A phenylalanine, the second of an adjacent pair in a loop, marks this site on a nuclear transport factor 2 family protein from Tsuneonella. The site continues onto helices where alanines lie among charged side chains.

Target sequence: MRRLRLLPFFERKPSKVALTRAFVDALNARDFAAVERMLTPTMTYRDTANYPIGPRDRYLEALRRIFEIVPDMKIVFDSVTPKGSDVLCRGRIVSDDPAECVEGLWKVTFHGDQLCEIHSYREGNARPLRRVLEH

Starting nanobody: QVQLVESGGGLVQAGDSLRLSCAASGRTFIIFRMGWFRQAPGKERERVASIDVFDGDTDYADSVKGRFTISRDNAKRTLYLQMNTLKPEDTAVYYCAASNIFAGSYWGQGTQVTVSS

Folding the sequences together gives this model.
Amino acid sequence: MRRLRLLPFFERKPSKVALTRAFVDALNARDFAAVERMLTPTMTYRDTANYPIGPRDRYLEALRRIFEIVPDMKIVFDSVTPKGSDVLCRGRIVSDDPAECVEGLWKVTFHGDQLCEIHSYREGNARPLRRVLEH
Amino acid sequence: QVQLVESGGGLVQAGDSLRLSCAASGRTFIIFRMGWFRQAPGKERERVASIDVFDGDTDYADSVKGRFTISRDNAKRTLYLQMNTLKPEDTAVYYCAASNIFAGSYWGQGTQVTVSS
Repeated sequence: MRRLRLLPFFERKPSKVALTRAFVDALNARDFAAVERMLTPTMTYRDTANYPIGPRDRYLEALRRIFEIVPDMKIVFDSVTPKGSDVLCRGRIVSDDPAECVEGLWKVTFHGDQLCEIHSYREGNARPLRRVLEH
Repeated sequence: QVQLVESGGGLVQAGDSLRLSCAASGRTFIIFRMGWFRQAPGKERERVASIDVFDGDTDYADSVKGRFTISRDNAKRTLYLQMNTLKPEDTAVYYCAASNIFAGSYWGQGTQVTVSS
């Protein structure tokens, strides 16, 4: 049994694309323990207006609140493309509430195998994530 | 966590084909690479083939190149190994395996493949 946990047994490490897709899937699964492990403690999320949410614990709080407000929210990446040392994603936020549906771009920056910056460029007048922290 | 269940093993003759399947369930979203290992009696477990879940990058052991093809069905979360032109030397227990993004690993219980001459 212990030998079945040898690392790295395929002689491959996850690509930044794989890390990015796993992060979105963890968000959609509401697996906050996995999400937390994927983020550096000092990470920053930035919205279209370049407004920061950080560090990690503050960003996790914002995520918990938006998923409570929009429980059916799903993030769908239509493309995930390496761009230098970053990853550029094109995608959509989907919900039964049309006011919560948006298209956008996300740029993800890494420190090692963890995400250290997420910059969201959302189209339209959808609620900025920072608003959920203003209570 | 992640559970892996192999199927499709059996007894065949040299030159025959066989397709192995591996069904994945549980927290599969953290898996980035899946593959097959095999262990013949008295030998160490060896890598056979692997595939990246997201971009489809494949890797094969030299002993199986051109004869085996790894693939997966994203919708069914099922991994396949198509084994053609089987040889007695391919006789082994075949294990499905997966790597997660946190350096963890998962193994199935194995399926026997026996190739008689």

All structures and binding outcomes here are computed, and no experiment backs them. Numbering is sequential along each chain, and swaps always refer to the binder.

## Trial 1: F54Y, S105N

Binder Phe54 in CDR2 rests against target Ala18 and Arg21, and Ser105 in CDR3 against target Phe9. With F54Y and S105N, the complex is predicted to be far more stable, making this the current lead. Tyr54 keeps both contacts, adds target Ala22 and hydrogen-bonds to Asp25, while Asn105 has no steady partner. The new hydroxyl is the likelier cause, though neither swap is tested alone.

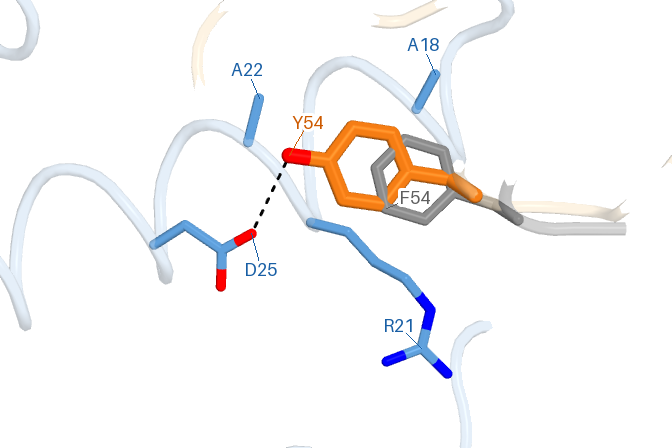
F54Y beside target Ala18, Arg21, Ala22 and Asp25, with the old side chain gray, the new orange and target residues blue. Each close-up shows one of several predicted models, with close polar atoms joined by dashes; only those that persist from model to model count as bonds in the text.

## Trial 2: F32E, M34F, D52F

In CDR1, Phe32 touches target Lys13 and Pro14, while binder Met34 has no steady contact. Asp52 in CDR2 grazes target Ala18. The model says F32E, M34F and D52F greatly weaken the interface, and they are dropped. The binder cannot be placed reliably, so no contacts explain the loss.

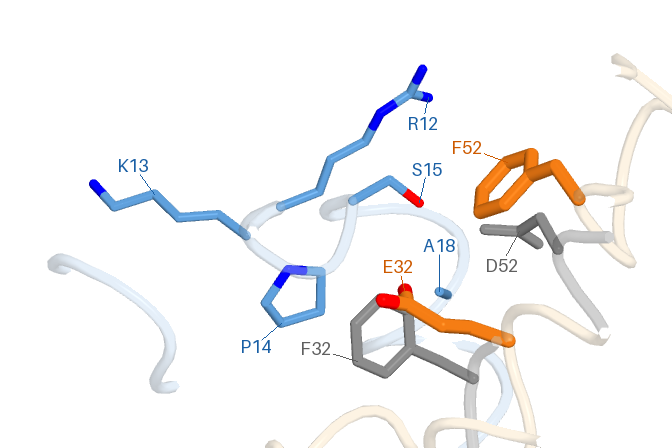
F32E and D52F near target Arg12, Lys13, Pro14 and Ala18.

## Trial 3: F102M

Phe102 in CDR3 lies against the target's helical Ala34, Arg37 and Met38. F102M renders the binder less potent in prediction and is dropped. Methionine misses target Met38, and binder Ile101 loses target Ala22. A flat ring probably covers this patch better than a flexible chain.

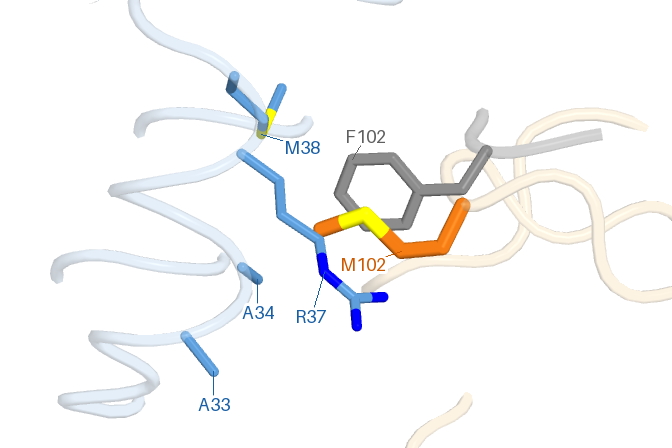
F102M beside target Ala34, Arg37 and Met38.

## Trial 4: N105A

Binder Asn105 has no steady partner. Upon N105A, the complex is expected to form about as readily, so asparagine stays. Alanine touches target Phe10, apparently to little effect.

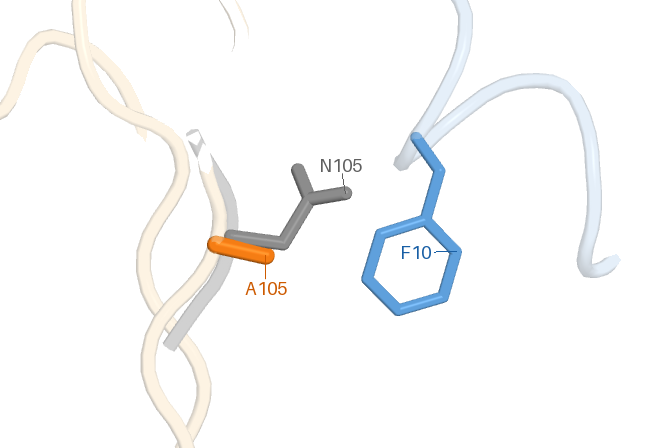
N105A beside target Phe10.

## Trial 5: F29N

Phe29 in CDR1 now touches only target Ala29. Against the current lead, F29N likely wins on predicted binding and is kept. Asn29 meets target Asp25, Ala26 and Ala29 and hydrogen-bonds to Asp31. A small amide seems to suit this acid-flanked patch.

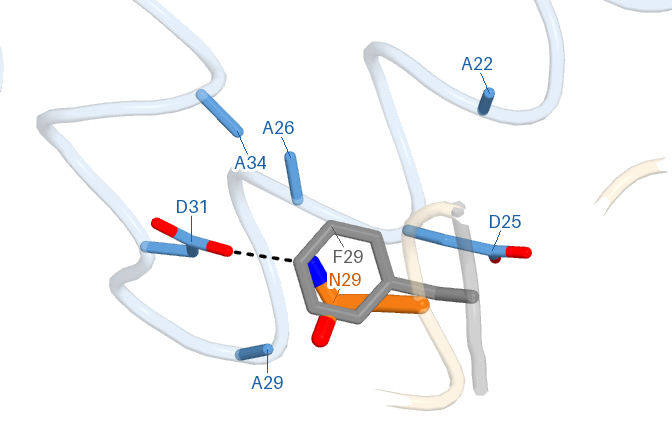
F29N among target Asp25, Ala26, Ala29 and Asp31.

## Trial 6: S99R

Ser99 in CDR3 only brushes target Phe9 and Phe10. The S99R variant is predicted to bind much like the current lead and is set aside. Arginine lies against both residues and hydrogen-bonds to the backbone of target Phe10 and Arg12. The cost of burying its charge may offset these contacts.

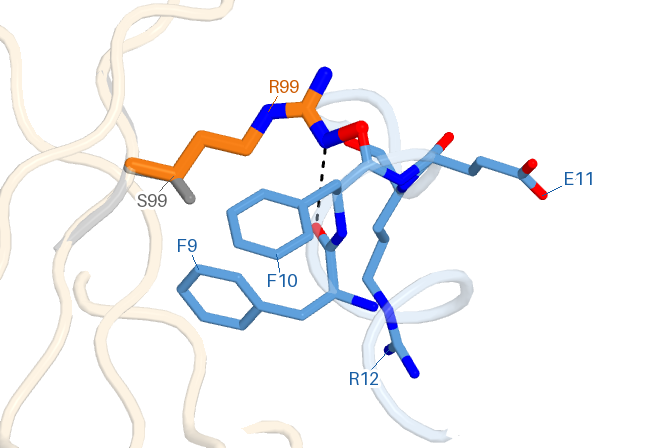
S99R along target Phe9 through Arg12.

## Trial 7: F102R, N105D

Binder Phe102 covers target Ala34, Arg37 and Met38, and binder Asn105 now touches target Phe10. With F102R and N105D, the modelled complex is far less stable, so both are dropped. Arg102 contacts target Arg37 and Gln114, with a hydrogen bond to the former's backbone and a salt bridge to Asp113, but leaves Ala34 and Met38. Asp105 merely grazes target Phe9, and binder Asn29, Phe32 and Ile101 lose packing. Polar links seem a poor trade for nonpolar contact, though either swap could be responsible.

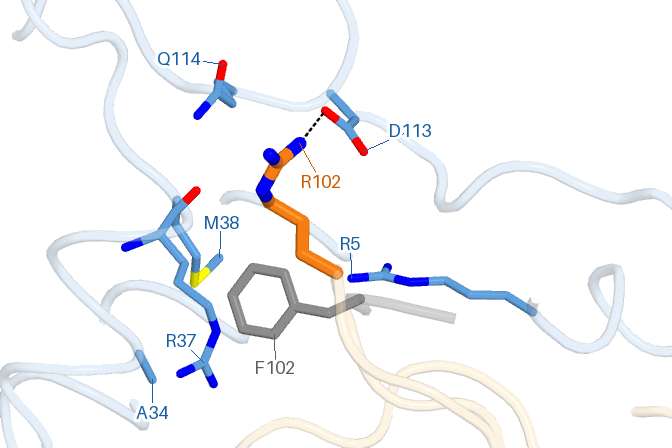
F102R near target Ala34, Arg37, Met38, Asp113 and Gln114.

## Trial 8: Y54H, F102G

Binder Tyr54 and Phe102 both lie on target helices, by Asp25 and Met38 respectively. The model says Y54H with F102G sharply weakens the interface, and neither is kept. His54 retains target Ala18 and Arg21 but loses Ala22 and the Asp25 bond. Gly102 makes no steady contact, and binder Asn29 loses target Ala26 and Asp31. Both swaps plausibly contribute.

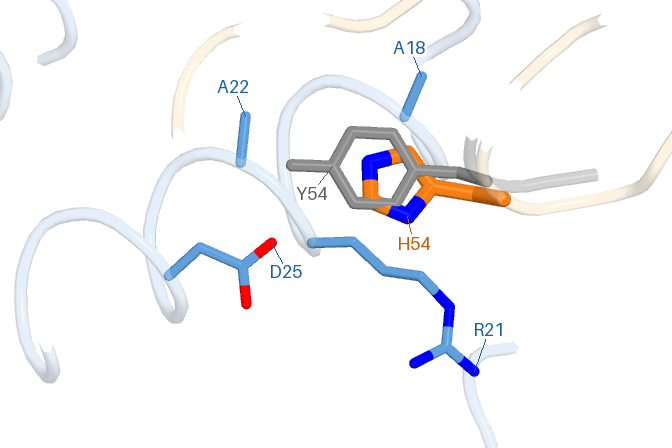
Y54H beside target Ala18, Arg21, Ala22 and Asp25.

## Trial 9: R33L, S99R, A103L

Arg33 in CDR1 touches target Phe9 and the like-charged Arg12. In CDR3, Ser99 skims the target's phenylalanine pair and Ala103 has no steady partner. R33L, S99R and A103L render the binder more potent in prediction, and all carry forward. Leu33 keeps its neighbours without the repulsion, Arg99 again bonds to the loop backbone, and Leu103 reaches target Lys13. Binder Asp57 loses its salt bridge to target Arg12. Since S99R alone ties, charge relief or the added Lys13 contact may make the difference.

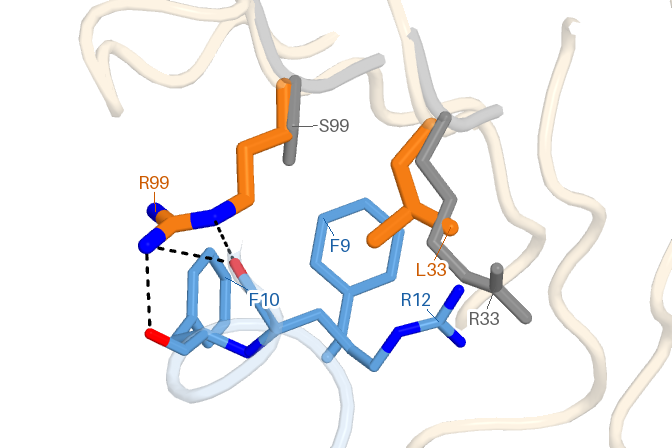
S99R and R33L beside target Phe9, Phe10 and Arg12.

## Trial 10: D52E, I101V

Binder Asp52 grazes target Arg12, and Ile101 in CDR3 sits among target Pro14, Leu19, Ala22 and Met38. Upon D52E and I101V, the complex is predicted to form more readily, and both are kept. Glu52 still only grazes Arg12, while Val101 retains just Pro14 and Leu19. The contacts do not explain the gain.

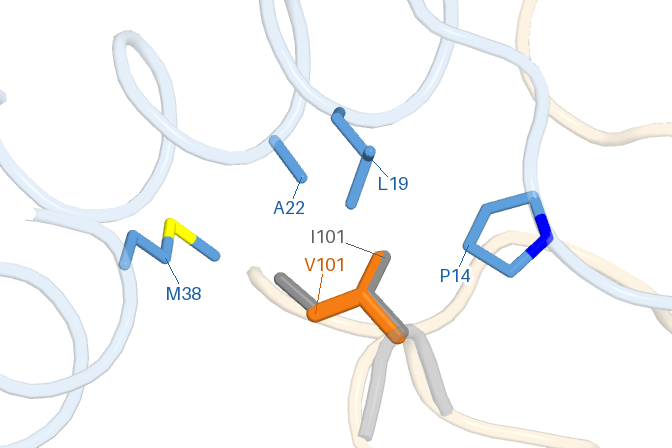
I101V among target Pro14, Leu19, Ala22 and Met38.

## Trial 11: F102Y

Binder Phe102 still covers target Ala34, Arg37 and Met38. Against the current lead, F102Y likely loses on computed binding and is dropped. Tyrosine keeps Arg37 and Met38 but trades packing against Ala34 for a bond to its backbone. That bond may not repay stripping water from the hydroxyl.

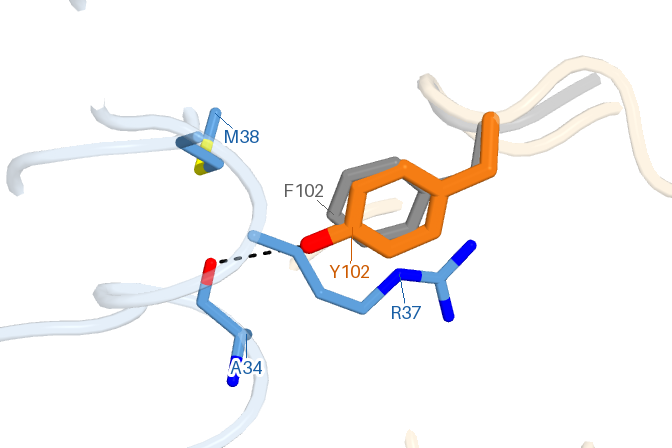
F102Y beside target Ala34, Arg37 and Met38.

## Trial 12: G35V, V101I

Gly35 in CDR1 skims target Phe9, and binder Val101 touches target Pro14 and Leu19. The variant with G35V and V101I is a weaker predicted binder than the current lead and is dropped. Val35 presses against Phe9, and Ile101 regains target Ala22 and Met38. However, binder Phe37 loses target Phe10, and binder Ser50 loses target Phe9 and Arg12, suggesting that added bulk displaces the loop.

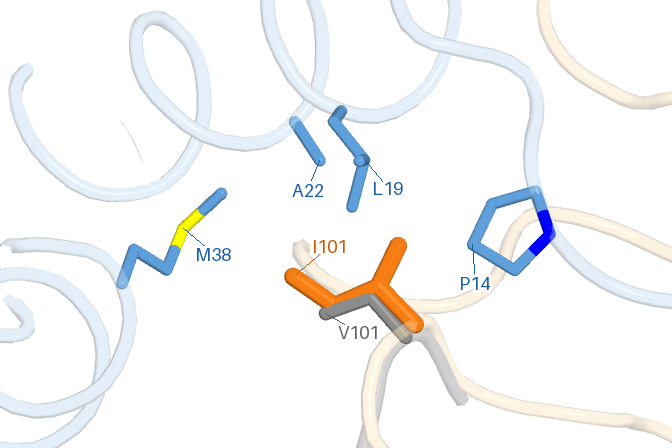
V101I among target Pro14, Leu19, Ala22 and Met38.

## Trial 13: Y54P, V101I

Binder Tyr54 spans target Ala18, Arg21, Ala22 and Asp25, while binder Val101 meets target Pro14 and Leu19. With Y54P and V101I, the complex is expected to be less stable, so neither stays. Ile101 broadens its contacts again, but Pro54 retains only Arg21. Losing tyrosine's ring and hydrogen bond probably matters, though isoleucine may also cost something.

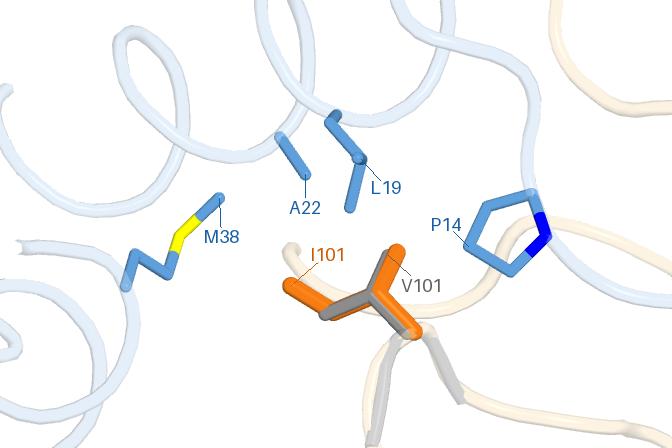
V101I beside target Pro14, Leu19, Ala22 and Met38.

## Trial 14: D59W

Asp59 in CDR2 now hardly reaches target Arg12. The model says D59W leaves the interface about as strong, and it is set aside. Tryptophan finds no steady partner, suggesting a peripheral position. Binder Arg47 gains target Phe9 as binder Ser50 loses its bond to target Arg12.

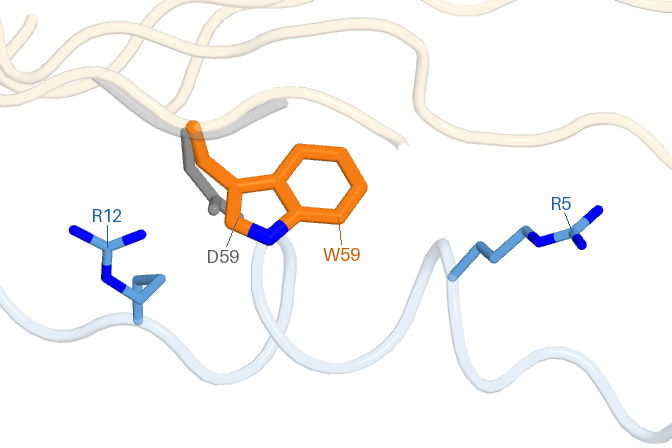
D59W with target Arg5 and Arg12.

## Trial 15: N29R, M34F, A97F

Binder Asn29 bonds to target Asp31, while binder Met34 brushes target Phe9 and Ala97 in CDR3 rests against it. N29R, M34F and A97F render the binder less potent in the model and are dropped. Arg29 keeps only target Ala29, Phe34 has no steady contact, and Phe97 touches both target phenylalanines. Losing asparagine's close fit is a plausible cause, though not isolated.

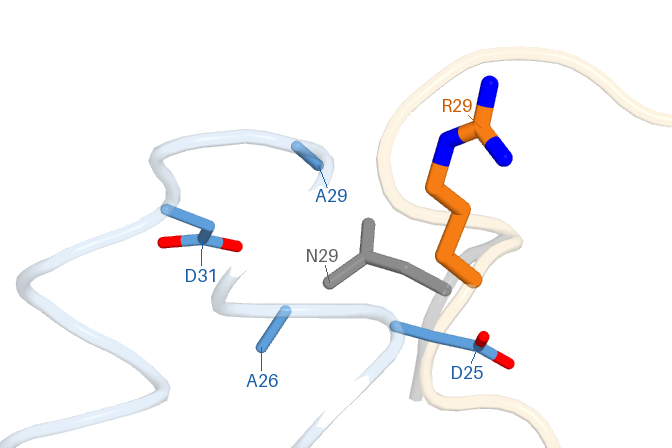
N29R near target Asp25, Ala26, Ala29 and Asp31.

## Trial 16: R27T, V101T, F102P

Arg27 in CDR1 forms a salt bridge with target Asp31. Binder Val101 and Phe102 sit by target Leu19 and Met38 respectively. Upon R27T, V101T and F102P, the complex is predicted to form far less readily, and none is kept. The bridge disappears, Thr101 only skims the target, and Pro102 misses Met38. Binder Asn29 also loses its Asp31 bond, and binder Leu103 leaves target Lys13. Polar and nonpolar losses probably add up.

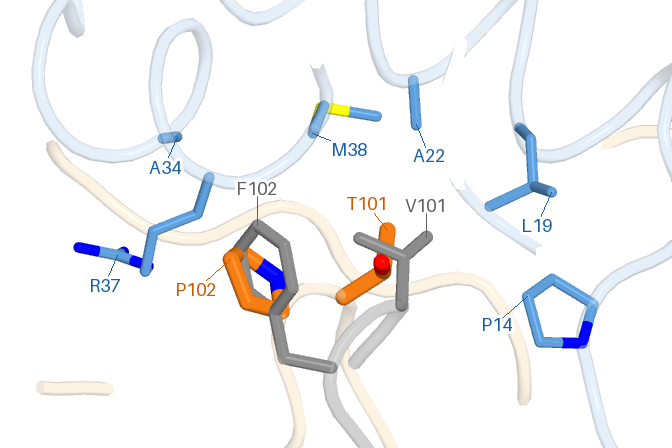
V101T and F102P near target Pro14, Leu19, Ala34, Arg37 and Met38.

## What the target wants

The best design comes from trial 10 and is predicted to bind far better than the start. It carries F29N, R33L, D52E, F54Y, S99R, I101V, A103L and S105N.

Final sequence: QVQLVESGGGLVQAGDSLRLSCAASGRTNIIFLMGWFRQAPGKERERVASIEVYDGDTDYADSVKGRFTISRDNAKRTLYLQMNTLKPEDTAVYYCAARNVFLGNYWGQGTQVTVSS

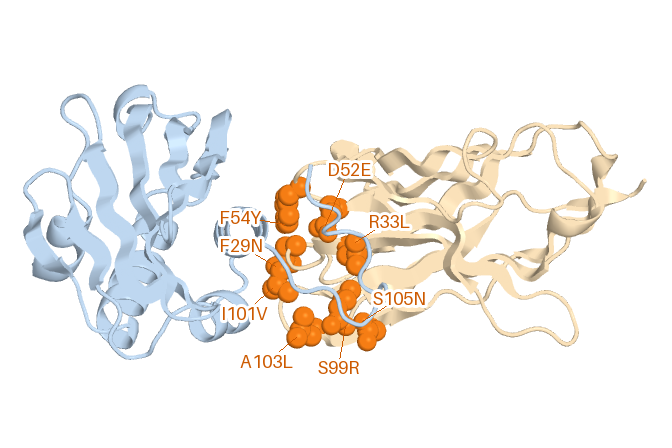
The final complex, with the target pale blue, the binder pale orange and changed side chains as orange spheres.

On the target's helices, the predictions favor binder Phe102 over Ala34, Arg37 and Met38, and a small amide at binder position 29 bonding to Asp31. Single swaps support both. Combined swaps suggest keeping binder Tyr54 for target Asp25, binder Arg27 for target Asp31, and a compact hydrophobe at binder position 101 for target Pro14 and Leu19.

On the target's loop, the favored design meets Phe9 and Phe10 with its framework aromatics Phe37 and Trp107. Binder Leu33, Arg99 and Leu103 are favored as a set, supplying packing and backbone hydrogen bonds. Binder positions 59 and 105 each tolerate the single swap tried.

The predictions argue against replacing binder Phe102, even with tyrosine. Less firmly, they disfavor removing the binder's Tyr54 or Asn29, or enlarging its Gly35. Extra contacts alone do not ensure better predicted binding.